A minibinder against an Imm33-like domain-containing protein

The starting design was a minibinder of 72 residues and three helices. It lay with its second helix across the strands of its target, a bacterial Imm33-like domain-containing protein. All structures and binding effects described here were predicted by computation, and none was measured in a laboratory.

Target sequence: MCQAQRVDPALPLDGEKAGIALATLDQAPLNGLRHRPEAGTSGWYIWGGTALSEAPDIFDPLHHHHLPEYCPAALPFLALPPGWRFLIAPGQVDIWFDPALLGDGEEARLP

Starting binder sequence: QNKEEYKEYAKLLKKLLNSPYSVHFTSSILRYIAYFLDSQGLLPYDPRYNASNREEMKKVLEEFIKILEEKI

A model of the two together, with the target as the first chain:
Amino acid sequence: MCQAQRVDPALPLDGEKAGIALATLDQAPLNGLRHRPEAGTSGWYIWGGTALSEAPDIFDPLHHHHLPEYCPAALPFLALPPGWRFLIAPGQVDIWFDPALLGDGEEARLP
Amino acid sequence: QNKEEYKEYAKLLKKLLNSPYSVHFTSSILRYIAYFLDSQGLLPYDPRYNASNREEMKKVLEEFIKILEEKI
């Protein structure tokens, strides 16, 4: 994905963690967004469906080396650098840059 | 029938309009529904547009609801 978008890749380390909403991964669309990495995290947050949640605790921490087992569909996008988002649905693959994820405000620190 | 999907999406968008959900979650749903509207020939612009703040997001939500309800 990074070459097609002409961005430098930022591969997560196997020991880094993503936030993943395990309960919704079987629902379309599959969503991902990448905040700036913090200690121990890659910045990735991944969830499925259109179900609305106000609680950040829907995300379980998962080491990146476990992602192929739980969410193989996300693998092609994980090298996208902070600020990037993806959306995958039947017949739809979309990636875009969202500068709001990189700001200094409270919204930039939320999933 | 497409009308059932229009009803379901309109209901979802109304929930988003009346709730303080995250800008990031709301924008993902809007983008997904924008692609749906485009596939139905109902979106008058590129579906890759995103609202950049809550005020713009509210206007897009209201617009999509109107589009969907006119087809129900």

Near the beginning of the second helix, binder H24 sat against target L33, L101 and P111, and binder F25 against target W47 and F59. Binder S27 and S28 hydrogen-bonded to target R85. Farther along, binder R31 formed a salt bridge with target D94, and binder Y32 rested among target P29, T50, L87 and A89. To one side, binder L12, L16 and Y21 gathered around L52 in a target loop. Each trial was compared with the best design up to that point, called the parent sequence.

The first trial combined F25Y, A34Q and Y35G in the second helix, and predicted recognition of the target improved. Binder Y25 kept the contact with target W47 and exchanged F59 for L52. Position 34 had no steady partner before or after, while Y35G gave up a hydrogen bond to target D94. Binder R31 gained a backbone hydrogen bond with target Q92. No single mutation could be credited, and all three were carried forward.

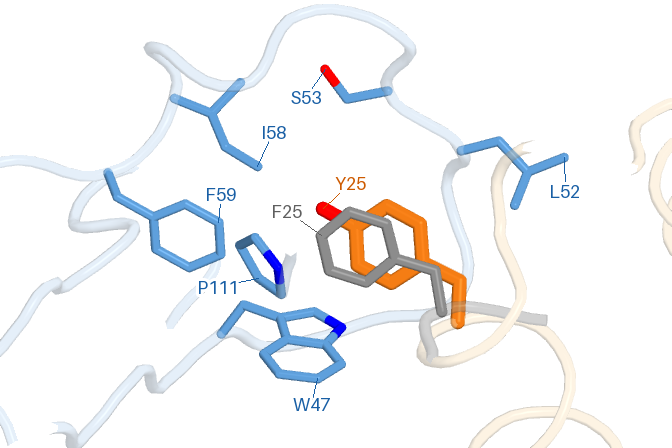
F25Y near target W47, L52 and F59, with the old side chain gray, the new one orange and target residues blue. Here and below, any dashes link polar atoms that lie close in one sampled model; a bond that most other predictions lack is treated as absent in the text.

In the presence of S28G, I29F and R54M, modelled binding appeared diminished. Glycine lacked the hydroxyl through which binder S28 had bonded to target R85, and methionine in the third helix could not keep the salt bridge from binder R54 to target E107. The new F29 lay against target T50, perhaps too little to repay those polar losses. The parent sequence was retained.

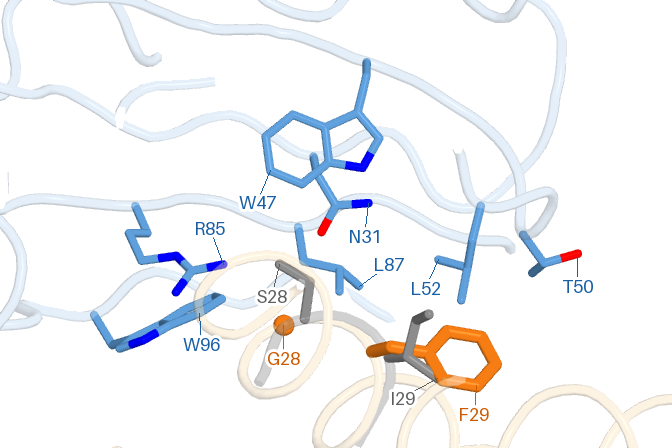
S28G and I29F beside target T50, L52 and R85.

The I29V and Y45K variant was expected to bind about as well as the parent sequence. Valine settled against target T50, which isoleucine had only grazed, while the lysine in a binder loop lost the tyrosine's hydrogen bond to target D94. The effects may have been small or may have cancelled, and neither mutation was kept.

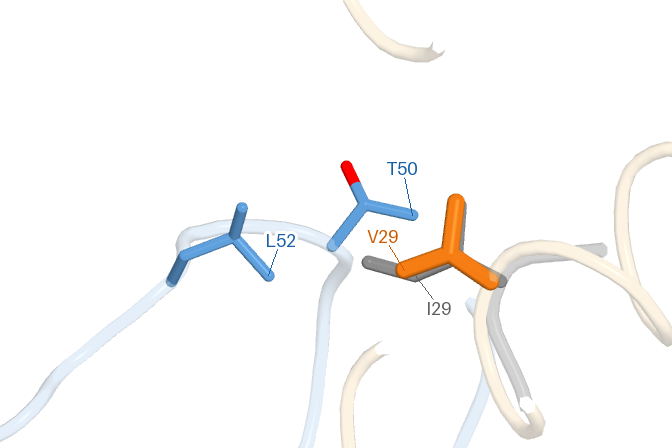
I29V next to target T50 and L52.

According to the prediction, the K15I, Y25V and R54N variant bound far worse than the parent sequence. Binder position 15 still touched target L52, but valine at 25 no longer reached target W47, and asparagine at 54 lost the salt bridge with target E107. Binder H24 also lost its hydrogen bond to the E107 backbone. Removing the aromatic ring, the positive charge or both probably mattered, and the variant was discarded.

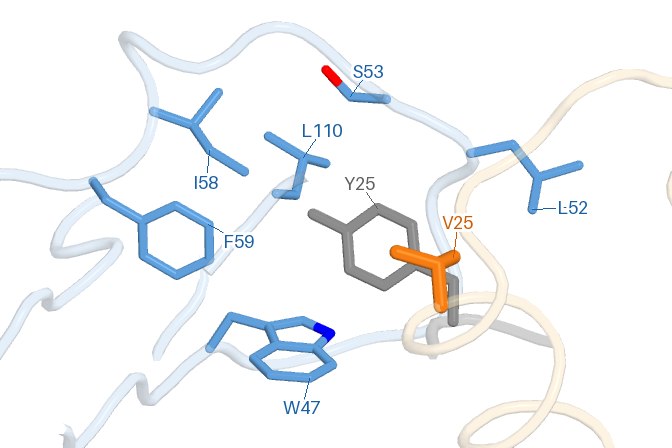
Y25V facing target W47, L52 and F59.

In the S39Q variant, computed recognition was improved over the parent sequence. The serine, late in the binder's second helix, had made no lasting contact. The longer glutamine reached the backbone of target P90 and formed a hydrogen bond, a plausible source of the gain. S39Q entered the parent sequence.

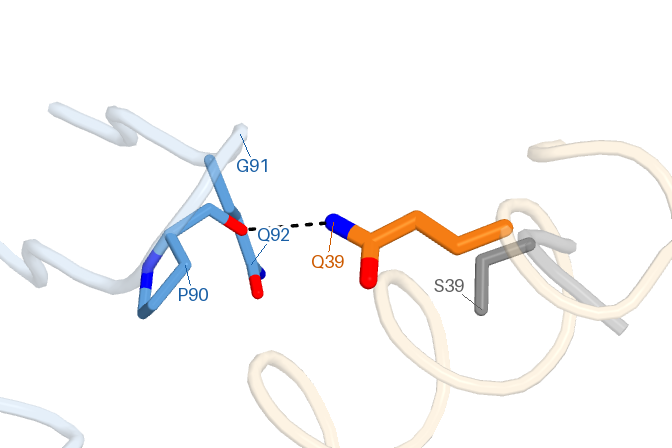
S39Q alongside target P90, G91 and Q92.

With R54V alone, predicted binding appeared greatly diminished. The contacts did not explain this, since neither the arginine in this parent sequence nor the valine held the target steadily. Arginine may have offered attraction to nearby acidic target residues, or supported the third helix better than a branched valine. Binder R54 stayed.

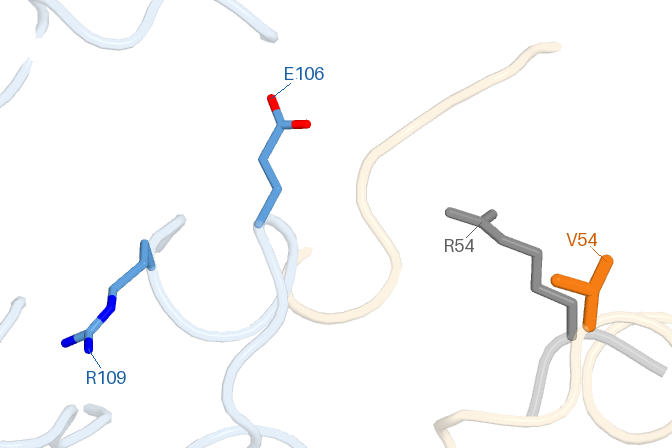
R54V with target E106 and R109.

The S22E, S28H and R31I variant was expected to bind far less avidly than the parent sequence, and it could not be placed reliably on the target. In the parent, binder S22 had hydrogen-bonded to the backbone of target P111, binder S28 had bonded to target R85, and binder R31 had paired with target D94 while lying on W96. Isoleucine could not supply that charge, and histidine may have crowded the serine's site, but the causes were not separable. All three mutations were dropped.

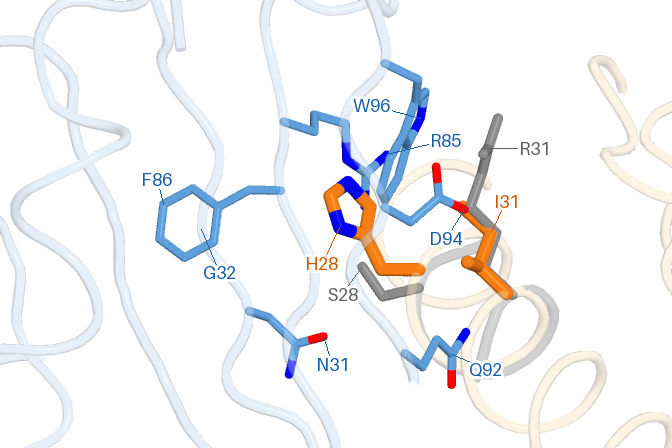
R31I and S28H, laid onto the parent's pose, near target R85, D94 and W96.

According to the prediction, the K71V variant bound much as the parent sequence did. Neither side chain, at the end of the binder's third helix, engaged the target, which probably explained the indifference. The lysine was retained.

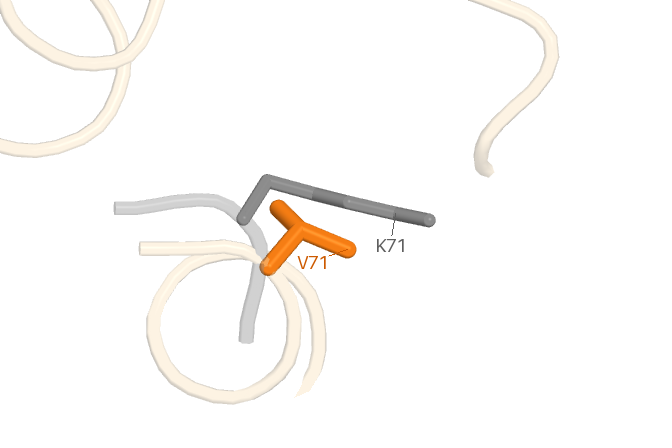
K71V, with no target residue close enough to be drawn.

In the Y32V variant, predicted recognition was far poorer than in the parent sequence, and no dependable binding arrangement emerged. The binder's tyrosine had spanned target P29, T50 and A89. Valine is hydrophobic but presumably too short to cover that largely nonpolar patch. This single mutation showed how much rested on Y32, which was kept.

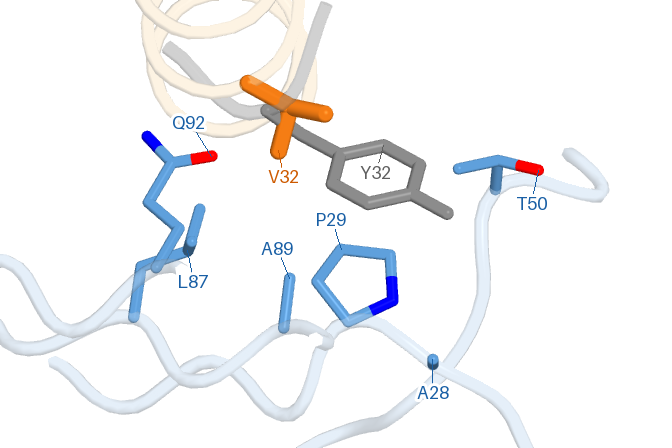
Y32V among target P29, T50, L87 and A89.

In the presence of S22W and M57Q, modelled binding appeared enhanced. In the loop before the binder's second helix, the serine's hydrogen bond to the target P111 backbone gave way to broad contact between tryptophan and target L33, W47, P56, F59 and P111. Binder H24 gained a hydrogen bond to target R85, although binder Q39 lost its bond to target P90. Position 57 made no steady contact in either form, so covering the aromatic and proline surface was the likelier, though unproven, cause. Both mutations were adopted.

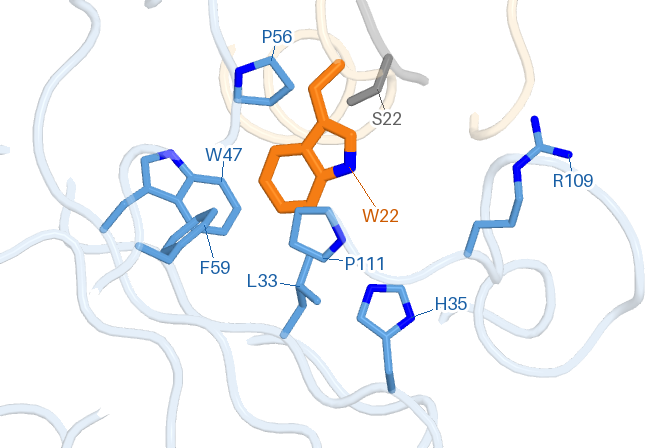
S22W against target L33, W47, P56, F59 and P111.

The L12G variant was predicted to bind far less avidly than the parent sequence. Leucine in the binder's first helix had rested on target T50 and L52, whereas glycine only brushed target A51. Binder L16, Y21 and Y25 all lost target L52 as well, although binder Y9 now met it. The leucine seemed to organize this hydrophobic cluster, and glycine may also have loosened the helix. The mutation was rejected.

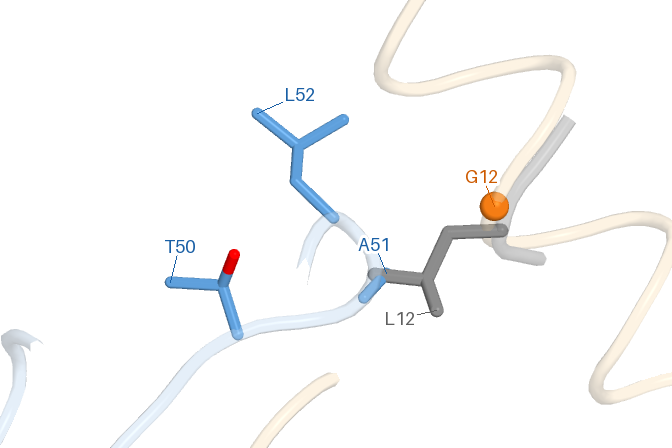
L12G beside target T50, A51 and L52.

By the prediction, the S27H, F36I and P47E variant bound better than the parent sequence. Binder S27 had bonded only to target R85, but histidine lay against target R85, W96 and D98 and hydrogen-bonded to each. A ring able to donate and accept hydrogen bonds appeared well suited to that mixed surface. Binder I36 scarcely met target Q92, and binder E47 had no steady partner. The contacts pointed to H27 without isolating it, and all three mutations joined the parent sequence.

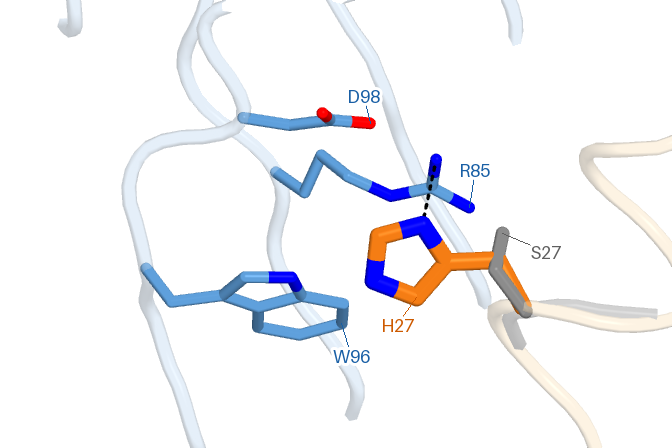
S27H with target R85, W96 and D98.

In the W22S and Y25N variant, computed recognition was poorer than in the parent sequence. Serine gave up the tryptophan's contacts with target W47, F59 and P111. Asparagine hydrogen-bonded to target W47 and the A51 backbone, where tyrosine had lain against W47, L52, S53 and I58. The new polar bonds apparently could not replace the aromatic surfaces, so both rings stayed.

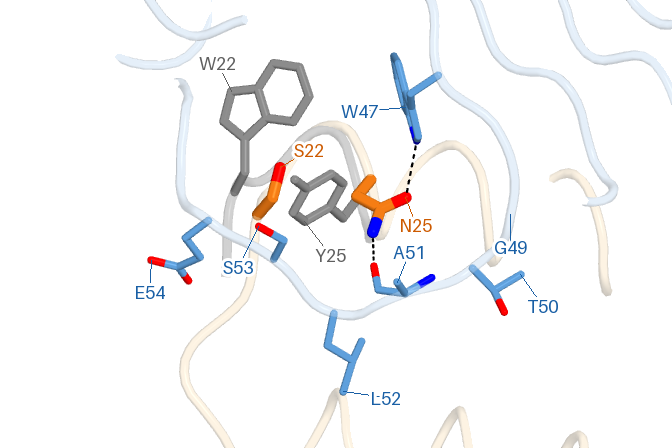
Y25N and W22S near target W47, A51, L52 and E54.

In the presence of W22S, I36F and Q39T, predicted binding appeared diminished. Binder S22 recovered its bond to the target P111 backbone at the cost of the tryptophan's packing, and binder H24 lost a hydrogen bond to target R85. Position 36 remained marginal, while the shorter threonine lost the bond from binder Q39 to the target G91 backbone. Any of these losses could have contributed, and the parent sequence stood.

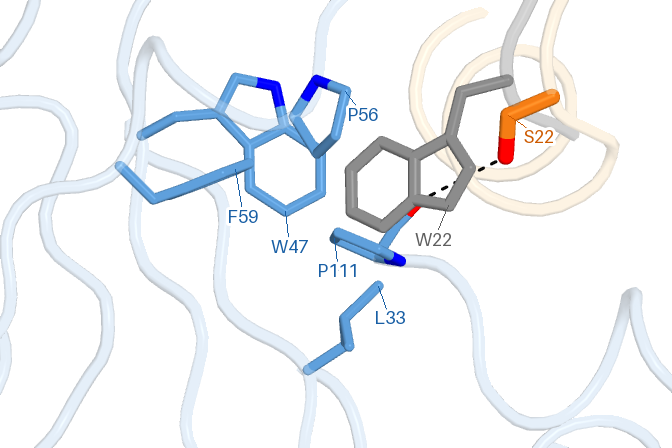
W22S facing target W47, F59 and P111.

The P20L, Y21F and Y32D variant was expected to bind far less avidly than the parent sequence, and its position on the target was uncertain. In the parent's loop, P20 had made no steady contact and Y21 had touched target L52. Binder Y32 had covered target P29, T50, L87 and A89, a patch unlikely to welcome a short, charged aspartate. That reading agreed with Y32V, although the loop mutations may have added to the loss. None was kept.

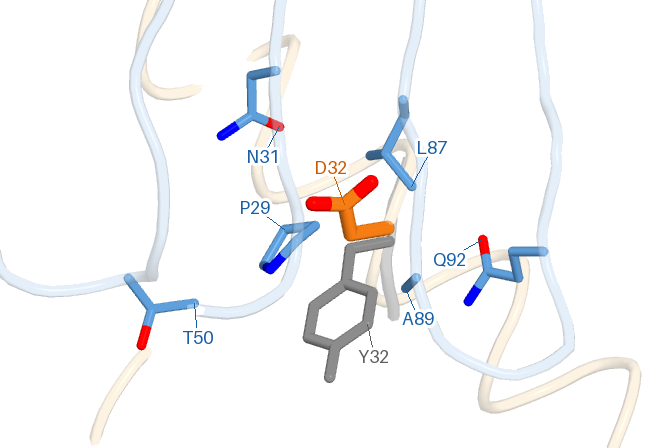
Y32D, laid onto the parent's pose, among target P29, T50, L87 and A89.

According to the prediction, the W22V and I29N variant bound worse than the parent sequence. Valine touched target L52 instead of W47, F59 and P111. Asparagine stayed against target T50 and added a hydrogen bond to its backbone, but binder L12 lost target L52, and binder V23 lost target E106 and E107. A small hydrophobic residue seemed a poor substitute for tryptophan, though I29N may have shared the blame. The variant was set aside.

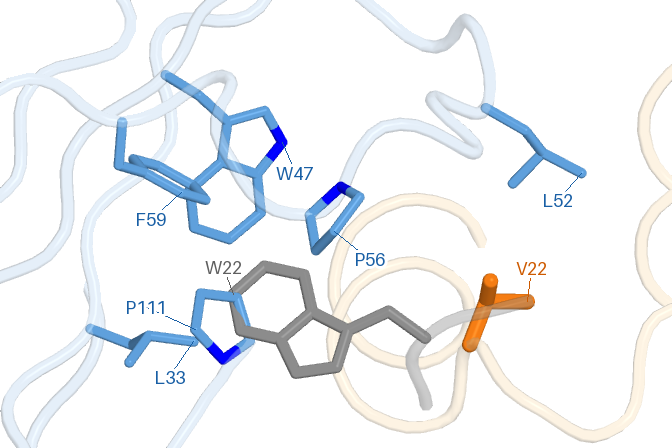
W22V near target W47, L52, F59 and P111.

In the W22S and I36F variant, modelled recognition was poorer than in the parent sequence. Serine again traded broad packing for a bond to the target P111 backbone, and either residue at binder position 36 only skimmed target Q92. Since binder Q39 was intact, the earlier decline had not required Q39T. Loss of the tryptophan was the most probable cause, and neither mutation was retained.

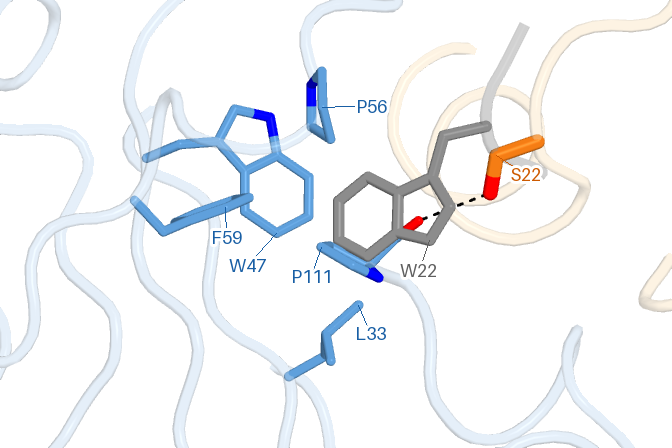
W22S with target L33, W47, F59 and P111.

The best design overall carried S22W, F25Y, S27H, A34Q, Y35G, F36I, S39Q, P47E and M57Q. It was predicted to bind far better than the starting design, and its interface was modelled with confidence.

Final binder sequence: QNKEEYKEYAKLLKKLLNSPYWVHYTHSILRYIQGILDQQGLLPYDERYNASNREEQKKVLEEFIKILEEKI

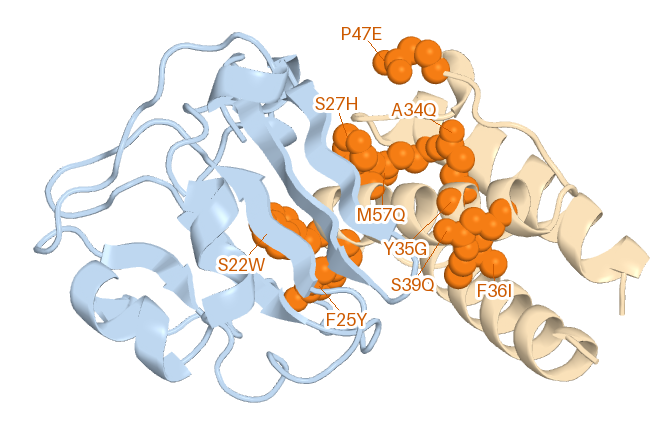
The final complex, with the target pale blue, the binder pale orange and side chains that differ from the start as orange spheres.

The predictions favored a binder with large aromatic residues on either side of a polar center. Binder W22 and Y25 covered the surface around target W47, binder Y32 covered target P29, T50, L87 and A89, and binder L12 supplied hydrophobic bulk at target L52. The center suited hydrogen-bonding side chains, with binder H24, H27 and S28 around target R85, and a positive charge at binder 31 opposite target D94. At the edges, the predictions preferred a glutamine at binder 39 that could reach the target backbone, and an arginine at binder 54, which in the final design paired with target E106. They disfavored shrinking the side chains at binder 12 or 32 and replacing R54. Less directly, because those mutations came in combinations, they also argued against removing the rings at 22 and 25 or disturbing S28 and R31.